# A nanobody against a Nocardia peptidase inhibitor of family I36

Target sequence: MLSIGIAAGGAAFSAAPASALSSYDCPGGTFCGWDGRDGAGNMIVQVNANCVLHDIGNGGAGDQLTSYWNRTRKTVGLYDWMGDHWQLLASVADNKRGTLPHAADKKTDAVQVCI

Starting nanobody sequence: QVQLQESGGGLVAAGGSLRLSCAASGNTIKNYFMGWYRQAPGKERELVASIEPDDGTDYADSVKGRFTISRDNAKNTVYLAMASLKPEDTAVYYCAARDIRKPTLDALSPSAMDYWGQGTQVTVSS

A model of the two together, with the target as the first chain:
Amino acid sequence: MLSIGIAAGGAAFSAAPASALSSYDCPGGTFCGWDGRDGAGNMIVQVNANCVLHDIGNGGAGDQLTSYWNRTRKTVGLYDWMGDHWQLLASVADNKRGTLPHAADKKTDAVQVCI
Amino acid sequence: QVQLQESGGGLVAAGGSLRLSCAASGNTIKNYFMGWYRQAPGKERELVASIEPDDGTDYADSVKGRFTISRDNAKNTVYLAMASLKPEDTAVYYCAARDIRKPTLDALSPSAMDYWGQGTQVTVSS
Repeated sequence: MLSIGIAAGGAAFSAAPASALSSYDCPGGTFCGWDGRDGAGNMIVQVNANCVLHDIGNGGAGDQLTSYWNRTRKTVGLYDWMGDHWQLLASVADNKRGTLPHAADKKTDAVQVCI
Repeated sequence: QVQLQESGGGLVAAGGSLRLSCAASGNTIKNYFMGWYRQAPGKERELVASIEPDDGTDYADSVKGRFTISRDNAKNTVYLAMASLKPEDTAVYYCAARDIRKPTLDALSPSAMDYWGQGTQVTVSS
């Protein structure tokens, strides 16, 4: 993952910021989610295969999820809190990865492994 | 509303096999998390096997390699094939269903299940 290029030394004509060049960098056995398309950008959620609800909205990562990879060997549900009830946005089978459609993009407030 | 009815239980000798069926009515089970739970006398109800809407399966360690859960959406039925049965498998077996459209704090807990069957007795003689 990740490479960093900084032009250092006496010239100092450019300072390249650190950038993540890899996409879909997700450990086996986890569900990963990113704020960019196609597994790019910042990883905003990484959860293990426990069959529990992960409330990412209260953890400060809500409404950011754009892409995902499910490596948990379980089906994962992505849920939006509608103010008075939950709505299922997507059911992600094991080993599926991709970018959420516009209708579901940046709406996820909870991730549940084993749906 | 989903109604679940188990069948296929009975008395079997150790090392034998049984197949349980859970017929569902009132709604299709294709969007439901389905589980087989069991309860021996004096024990808490425990998860035995589960099958997700996308056919992902999971098993209790005590039954891995011996039990197989499957689903037939056309017949609206879930099955539990049990092989190499042991006396410790003796219990009432229950089919349960959970609607995946809402999340739950602990997905495998009996308290997370929305619907239960009445149970079928499995007795394994030594």

The site on this Nocardia protein combines strand residues (L53, Y79, W86, L88, S91, V92, Q112 and V113) with loop residues (C51, V52, K74, T75, A93, C114 and the C-terminal I115). Much of it is hydrophobic, with polar side chains and backbone groups available for hydrogen bonding. Numbering runs sequentially along each chain and follows no antibody scheme.

All structures here are computed, and each effect on binding is a judgement drawn from those models, never a measurement. Every round makes one substitution in the best design so far and is compared with that design. At the outset, the nanobody cannot be placed on the target with confidence.

## The binder's CDR2 and CDR3 loops

Round 1 makes R98->L in CDR3, where the arginine has no contacts that can yet be assigned. Given this substitution, binding is predicted to drop. The variant also lacks a reliable placement, so the cost of exchanging a positive charge for a hydrocarbon cannot be traced to any contact. R98 stays.

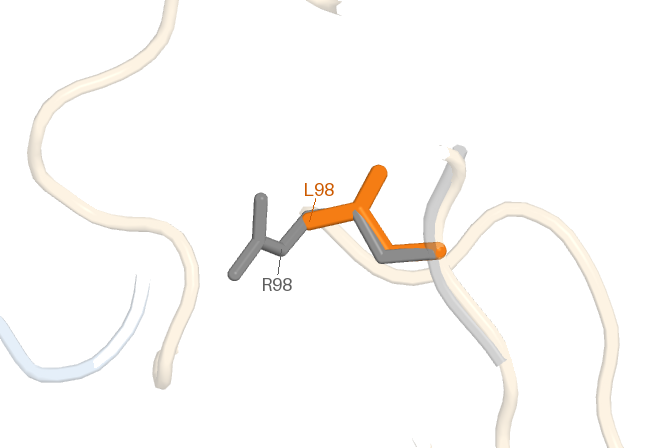
R98->L, with the old binder laid onto the new pose and no target residue near enough to draw; close-ups show the old side chain in gray, the new one in orange and target residues in blue. Here and below, any dashes link polar atoms that lie close in one sampled model; some don't hold up in repeat predictions, and the text doesn't count them.

Round 2 tries E52->D in CDR2, shortening a glutamate whose partners are likewise unknown. Introducing it lowers the predicted affinity. The binding mode remains uncertain, and all that can be said is that a shorter acid is no remedy. The substitution is discarded.

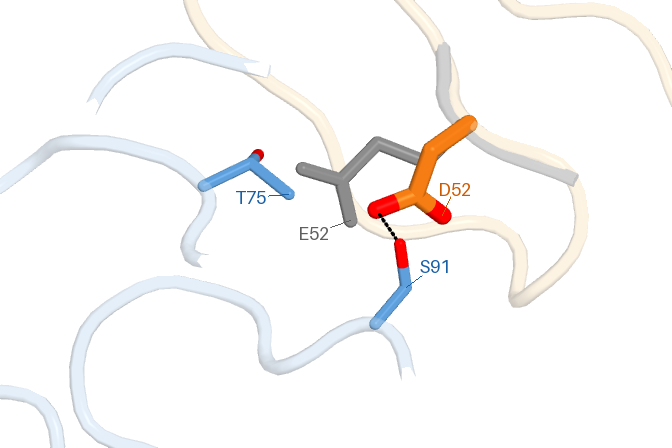
E52->D beside target T75 and S91, with the old binder laid onto the new pose.

Round 3 makes D54->P, replacing another CDR2 acid with no established contacts. Predicted binding after the change is reduced. Proline removes the charge and restricts the backbone, but without a trustworthy complex neither effect can be held responsible. D54 is retained.

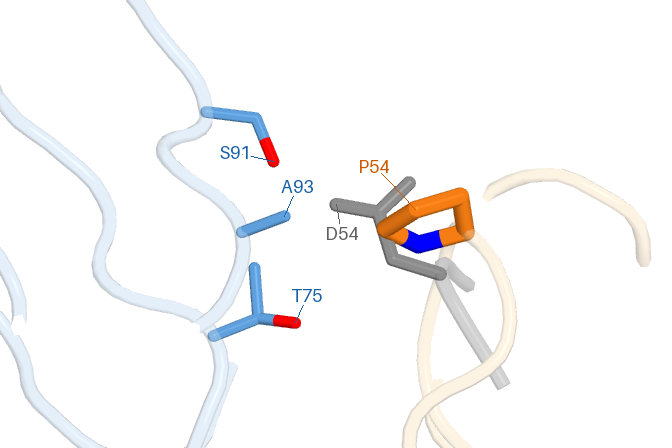
D54->P near target T75, S91 and A93.

Round 4 returns to CDR3 with A107->N, at an alanine that has no defined place against the target. Binding with this larger, polar side chain is expected to fall. The model again settles on no dependable arrangement and offers no structural reason, and the alanine stays.

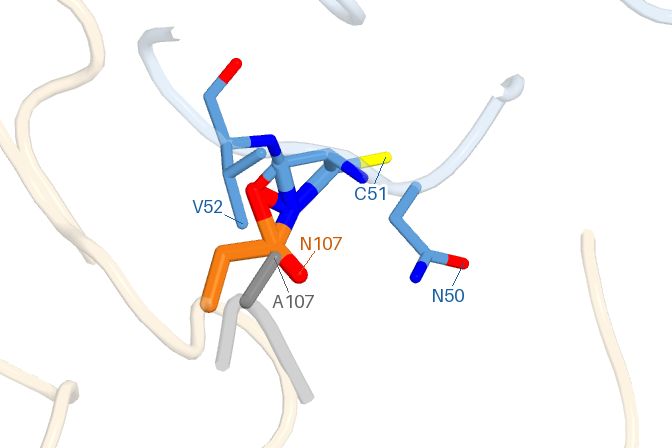
A107->N near target N50, C51 and V52, with the old binder laid onto the new pose.

Round 5 tests L105->I, also in CDR3 and also without known contacts. Introducing this isomer, which branches closer to the backbone, weakens the computed affinity. The placement is still unresolved, leaving the loss unexplained. The starting sequence remains the best design so far.

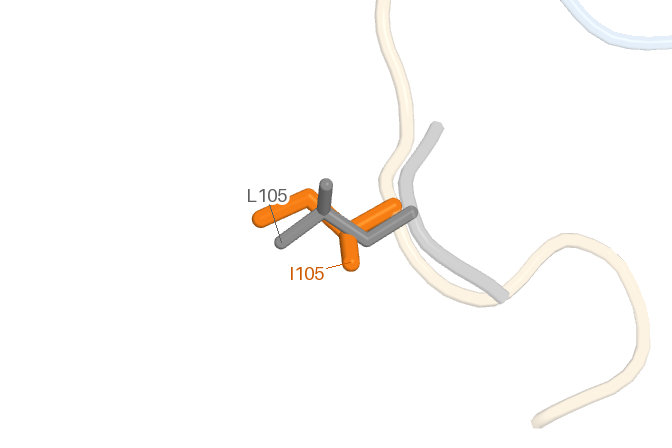
L105->I, with the old binder laid onto the new pose and no target residue close enough to appear.

## Around target T75 and C114

Round 6 makes E52->S, again at the CDR2 glutamate with no assignable partner. Predicted binding after this substitution is greatly improved. The nanobody now adopts a confident pose, in which S52 forms a hydrogen bond with target T75. Since aspartate does not help here, the likely requirement is a small, neutral polar group: a hydroxyl can approach T75 without the cost of stripping water from a carboxylate. E52->S is carried forward.

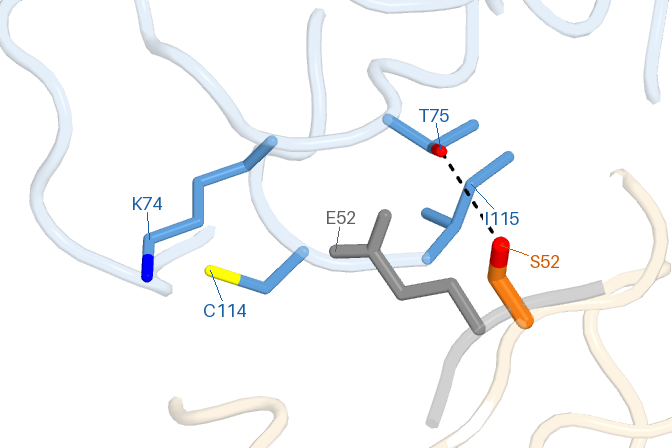
E52->S among target K74, T75, C114 and I115.

Round 7 tries A107->P. The binder's alanine rests against target C51 and C114 and shares a backbone-to-backbone hydrogen bond with C51. Given proline, binding is predicted to stay about level. The ring touches target C51, V52, Q112 and C114, while binder D54 gains contact with target A93 and binder L105 with target L53.

The backbone bond to C51 disappears, however, as might be expected of a residue with no amide hydrogen. So do the hydrogen bonds from binder R98 to target C114 and from binder L105 to target L53. Added packing seems roughly to offset lost hydrogen bonding, and A107 is kept.

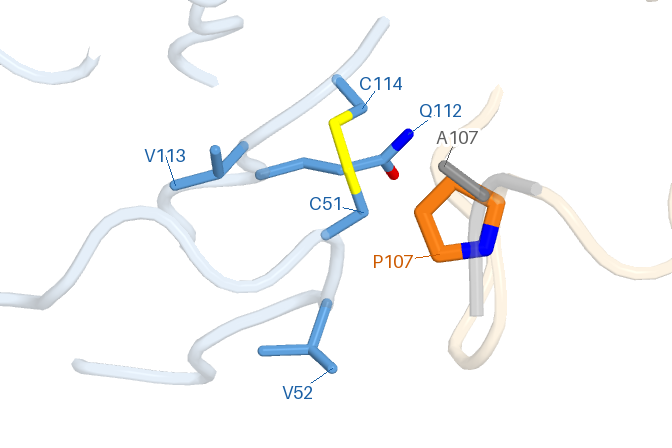
A107->P with target C51, V52, Q112, V113 and C114.

Round 8 makes R98->Y, at an arginine that now donates a hydrogen bond to the backbone of target C114. Introducing tyrosine sharply lowers the predicted affinity, and the complex can no longer be modelled with confidence. Arginine's long, flexible chain and multiple donors suit a backbone carbonyl, and a rigid phenol probably cannot reach it in the same way. R98 is retained.

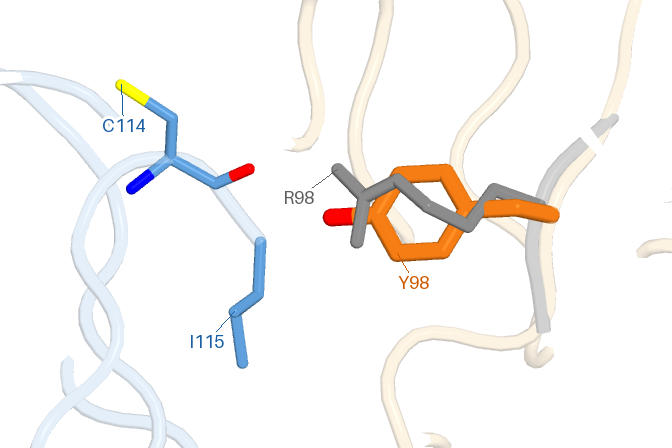
R98->Y near target C114 and I115, with the variant laid onto the earlier design's pose.

## CDR2 between target S91 and I115

Round 9 tests D54->L. The binder's aspartate lies against target T75 and forms a hydrogen bond with it. Predicted binding after the exchange is much stronger. L54 gives up that bond but spreads across target T75, S91, V92 and A93. Binder F33 also gains contact with target C114, and binder S52 nestles against T75.

This patch apparently rewards nonpolar coverage more than one hydrogen bond from a charged group. Removing the charge is not sufficient in every setting, as round 3 shows, although proline has a shorter reach and was tried with E52 still present. D54->L joins E52->S in the best design so far.

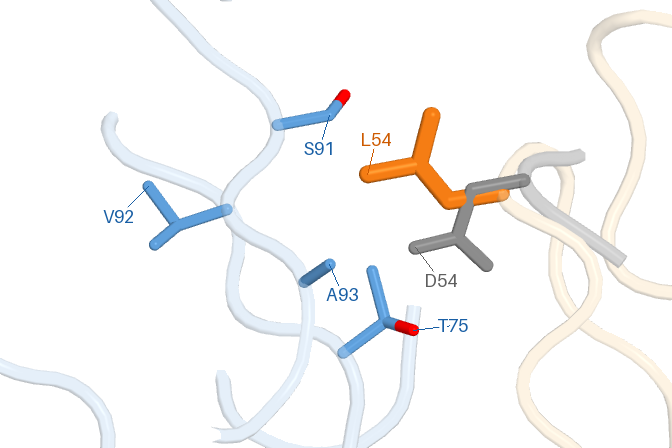
D54->L with target T75, S91, V92 and A93.

Round 10 makes P53->V, at a CDR2 proline that only grazes target I115. With this substitution, binding is predicted to rise. V53 sits against I115 and forms a backbone-to-backbone hydrogen bond with it, although binder I100 loses touch with target L88. Replacing proline frees a backbone amide hydrogen, and valine supplies a hydrophobic partner for the isoleucine, so both features plausibly contribute. P53->V is carried forward.

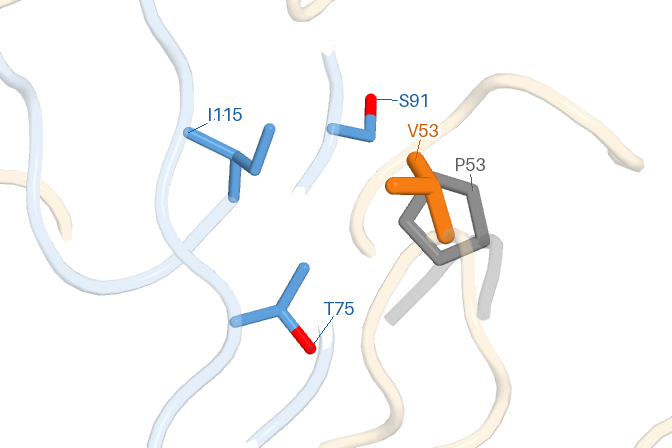
P53->V near target T75, S91 and I115.

## CDR3 along target C51, C114 and Y79

Round 11 tries A107->V, where the binder's alanine contacts target C51 and holds its backbone hydrogen bond. Introducing valine lowers the expected affinity. V107 touches target C51, Q112 and C114, but both the bond to C51 and the backbone bond between binder L105 and target L53 are lost. The extra bulk may push this stretch of CDR3 out of register. Proline sacrifices the same bonds at no net predicted cost, perhaps because it gains more packing in an earlier design. Neither improves on alanine, which stays.

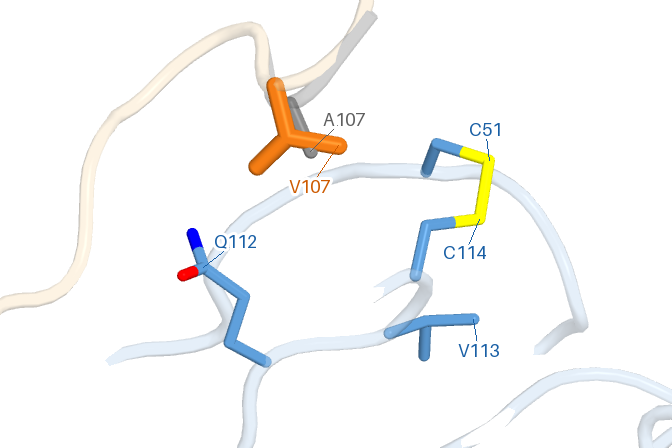
A107->V with target C51, Q112, V113 and C114.

Round 12 makes R98->E, reversing the charge of the binder residue that bonds to the target's C114 backbone. Computed binding after the reversal is greatly reduced. The nanobody takes a different pose, in which E98 forms a salt bridge with target R97. A carboxylate cannot donate a hydrogen bond to a carbonyl, which may explain why the earlier arrangement is abandoned. A new salt bridge is thus no guarantee of a better interface, and R98 is kept.

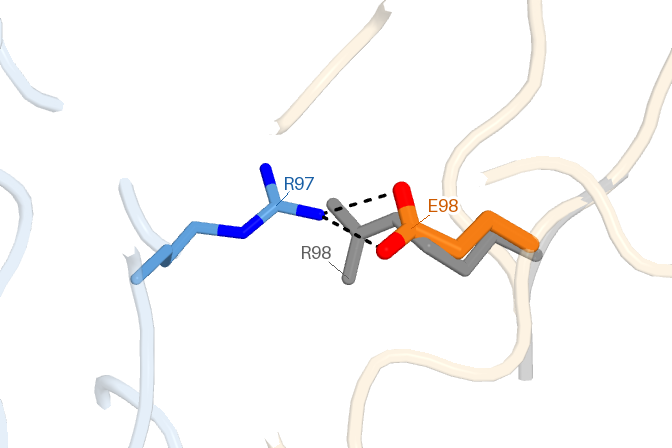
R98->E with target R97, the old binder laid onto the new pose.

Round 13 tests L108->F, enlarging a CDR3 leucine that leans on target C51. Given the aromatic ring, binding is predicted to decline. F108 keeps that contact and also reaches target C114, so the contacts alone do not account for the decline. A flat, rigid ring may simply fit less comfortably here. L108 remains.

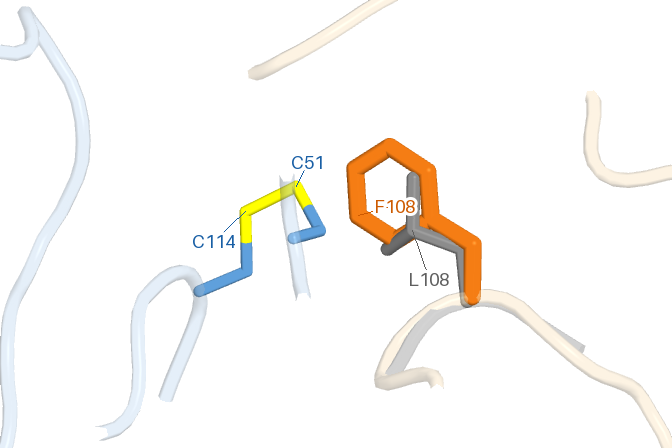
L108->F beside target C51 and C114.

Round 14 makes I100->L. The binder's isoleucine touches target I115, and its backbone forms a hydrogen bond with target Y79. Introducing leucine reduces the modelled affinity. Both interactions persist, leaving no obvious cause, though isoleucine's branching near the backbone might better support the loop's shape. I100 is retained.

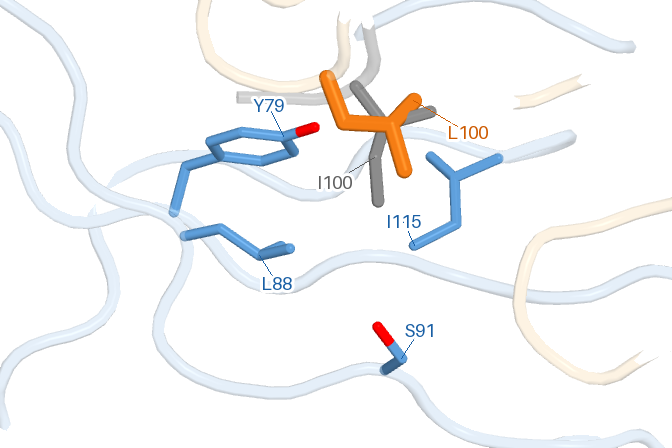
I100->L among target Y79, L88, S91 and I115.

## CDR1 and CDR3 beside the target's cysteines

Round 15 tries F33->L in CDR1, where the phenylalanine covers target C114 and I115. Predicted binding after the substitution is essentially unchanged. L33 contacts only I115, but binder L108 now reaches target C114 and binder R98 gains a hydrogen bond to target Q112. These adjustments may compensate for the smaller side chain. With no clear advantage to leucine, F33 stays.

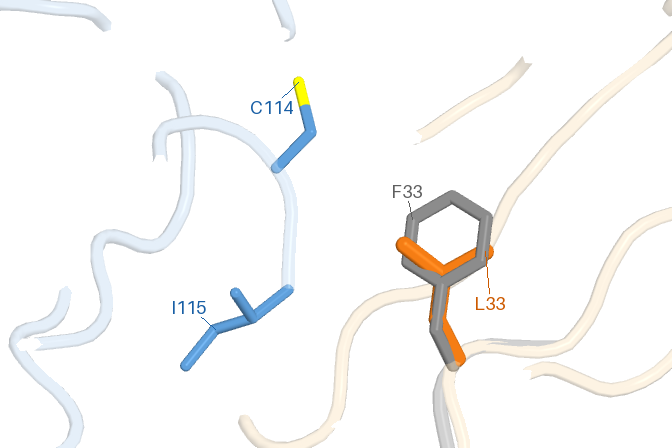
F33->L against target C114 and I115.

Round 16 makes D106->R, at a CDR3 aspartate that just brushes target C51. With the charge reversed, binding is expected to hold about steady. R106 makes the same marginal contact, which suggests that this side chain contributes little to recognition. The substitution is not adopted.

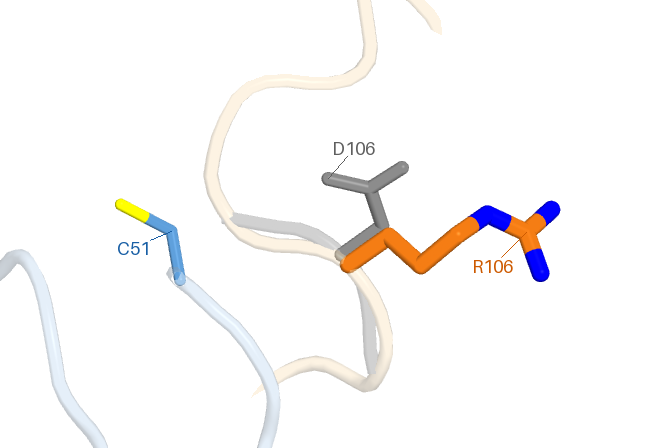
D106->R near target C51.

## The assembled interface

The best design overall is the one from round 10, carrying E52->S/P53->V/D54->L. It has a confidently modelled interface and is predicted to bind far better than the starting nanobody.

Final nanobody sequence: QVQLQESGGGLVAAGGSLRLSCAASGNTIKNYFMGWYRQAPGKERELVASISVLDGTDYADSVKGRFTISRDNAKNTVYLAMASLKPEDTAVYYCAARDIRKPTLDALSPSAMDYWGQGTQVTVSS

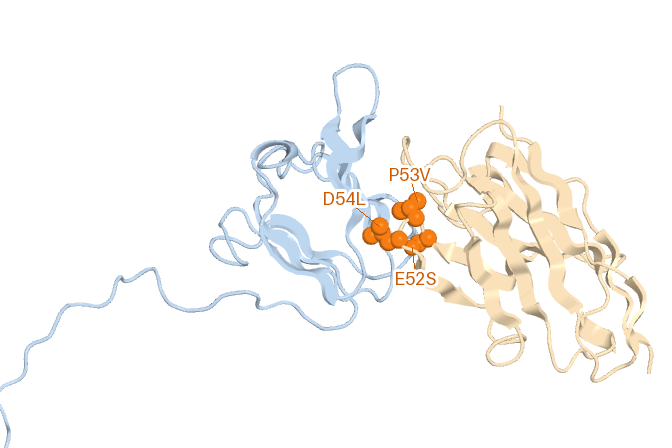
The whole final complex, with the target in pale blue, the binder in pale orange and the side chains that differ from the start as orange spheres.

## What this target wants from a binder

In CDR2, the predictions favor a small neutral hydroxyl at binder position 52 to bond with target T75. Position 53 suits a hydrophobic residue with a free backbone amide to meet target I115, and position 54 a leucine-like side chain to cover target T75, S91, V92 and A93. Binder D58 adds a salt bridge to target K74, though its importance is untested.

In CDR3, they favor arginine at 98 for the target's C114 backbone, isoleucine at 100 beside target Y79 and I115, and leucine at 108 against target C51. Binder P103 rests on target L53, Y79 and W86, while the backbones of binder T104, L105 and A107 bond to target Q112, L53 and C51, respectively. A small side chain at 107 appears to preserve that pairing. There is more latitude at binder position 33, where phenylalanine and leucine serve about equally, and at 106, which accepts either charge.

The predictions argue against acids at binder positions 52 and 54, proline at 53, and replacing R98 with leucine, tyrosine or glutamate. They also disfavor valine or asparagine at 107, phenylalanine at 108, and exchanging leucine and isoleucine at 100 or 105, although asparagine at 107 and isoleucine at 105 were tried only before a confident pose emerged. Across the site, they favor close nonpolar packing that leaves the backbone hydrogen bonds intact.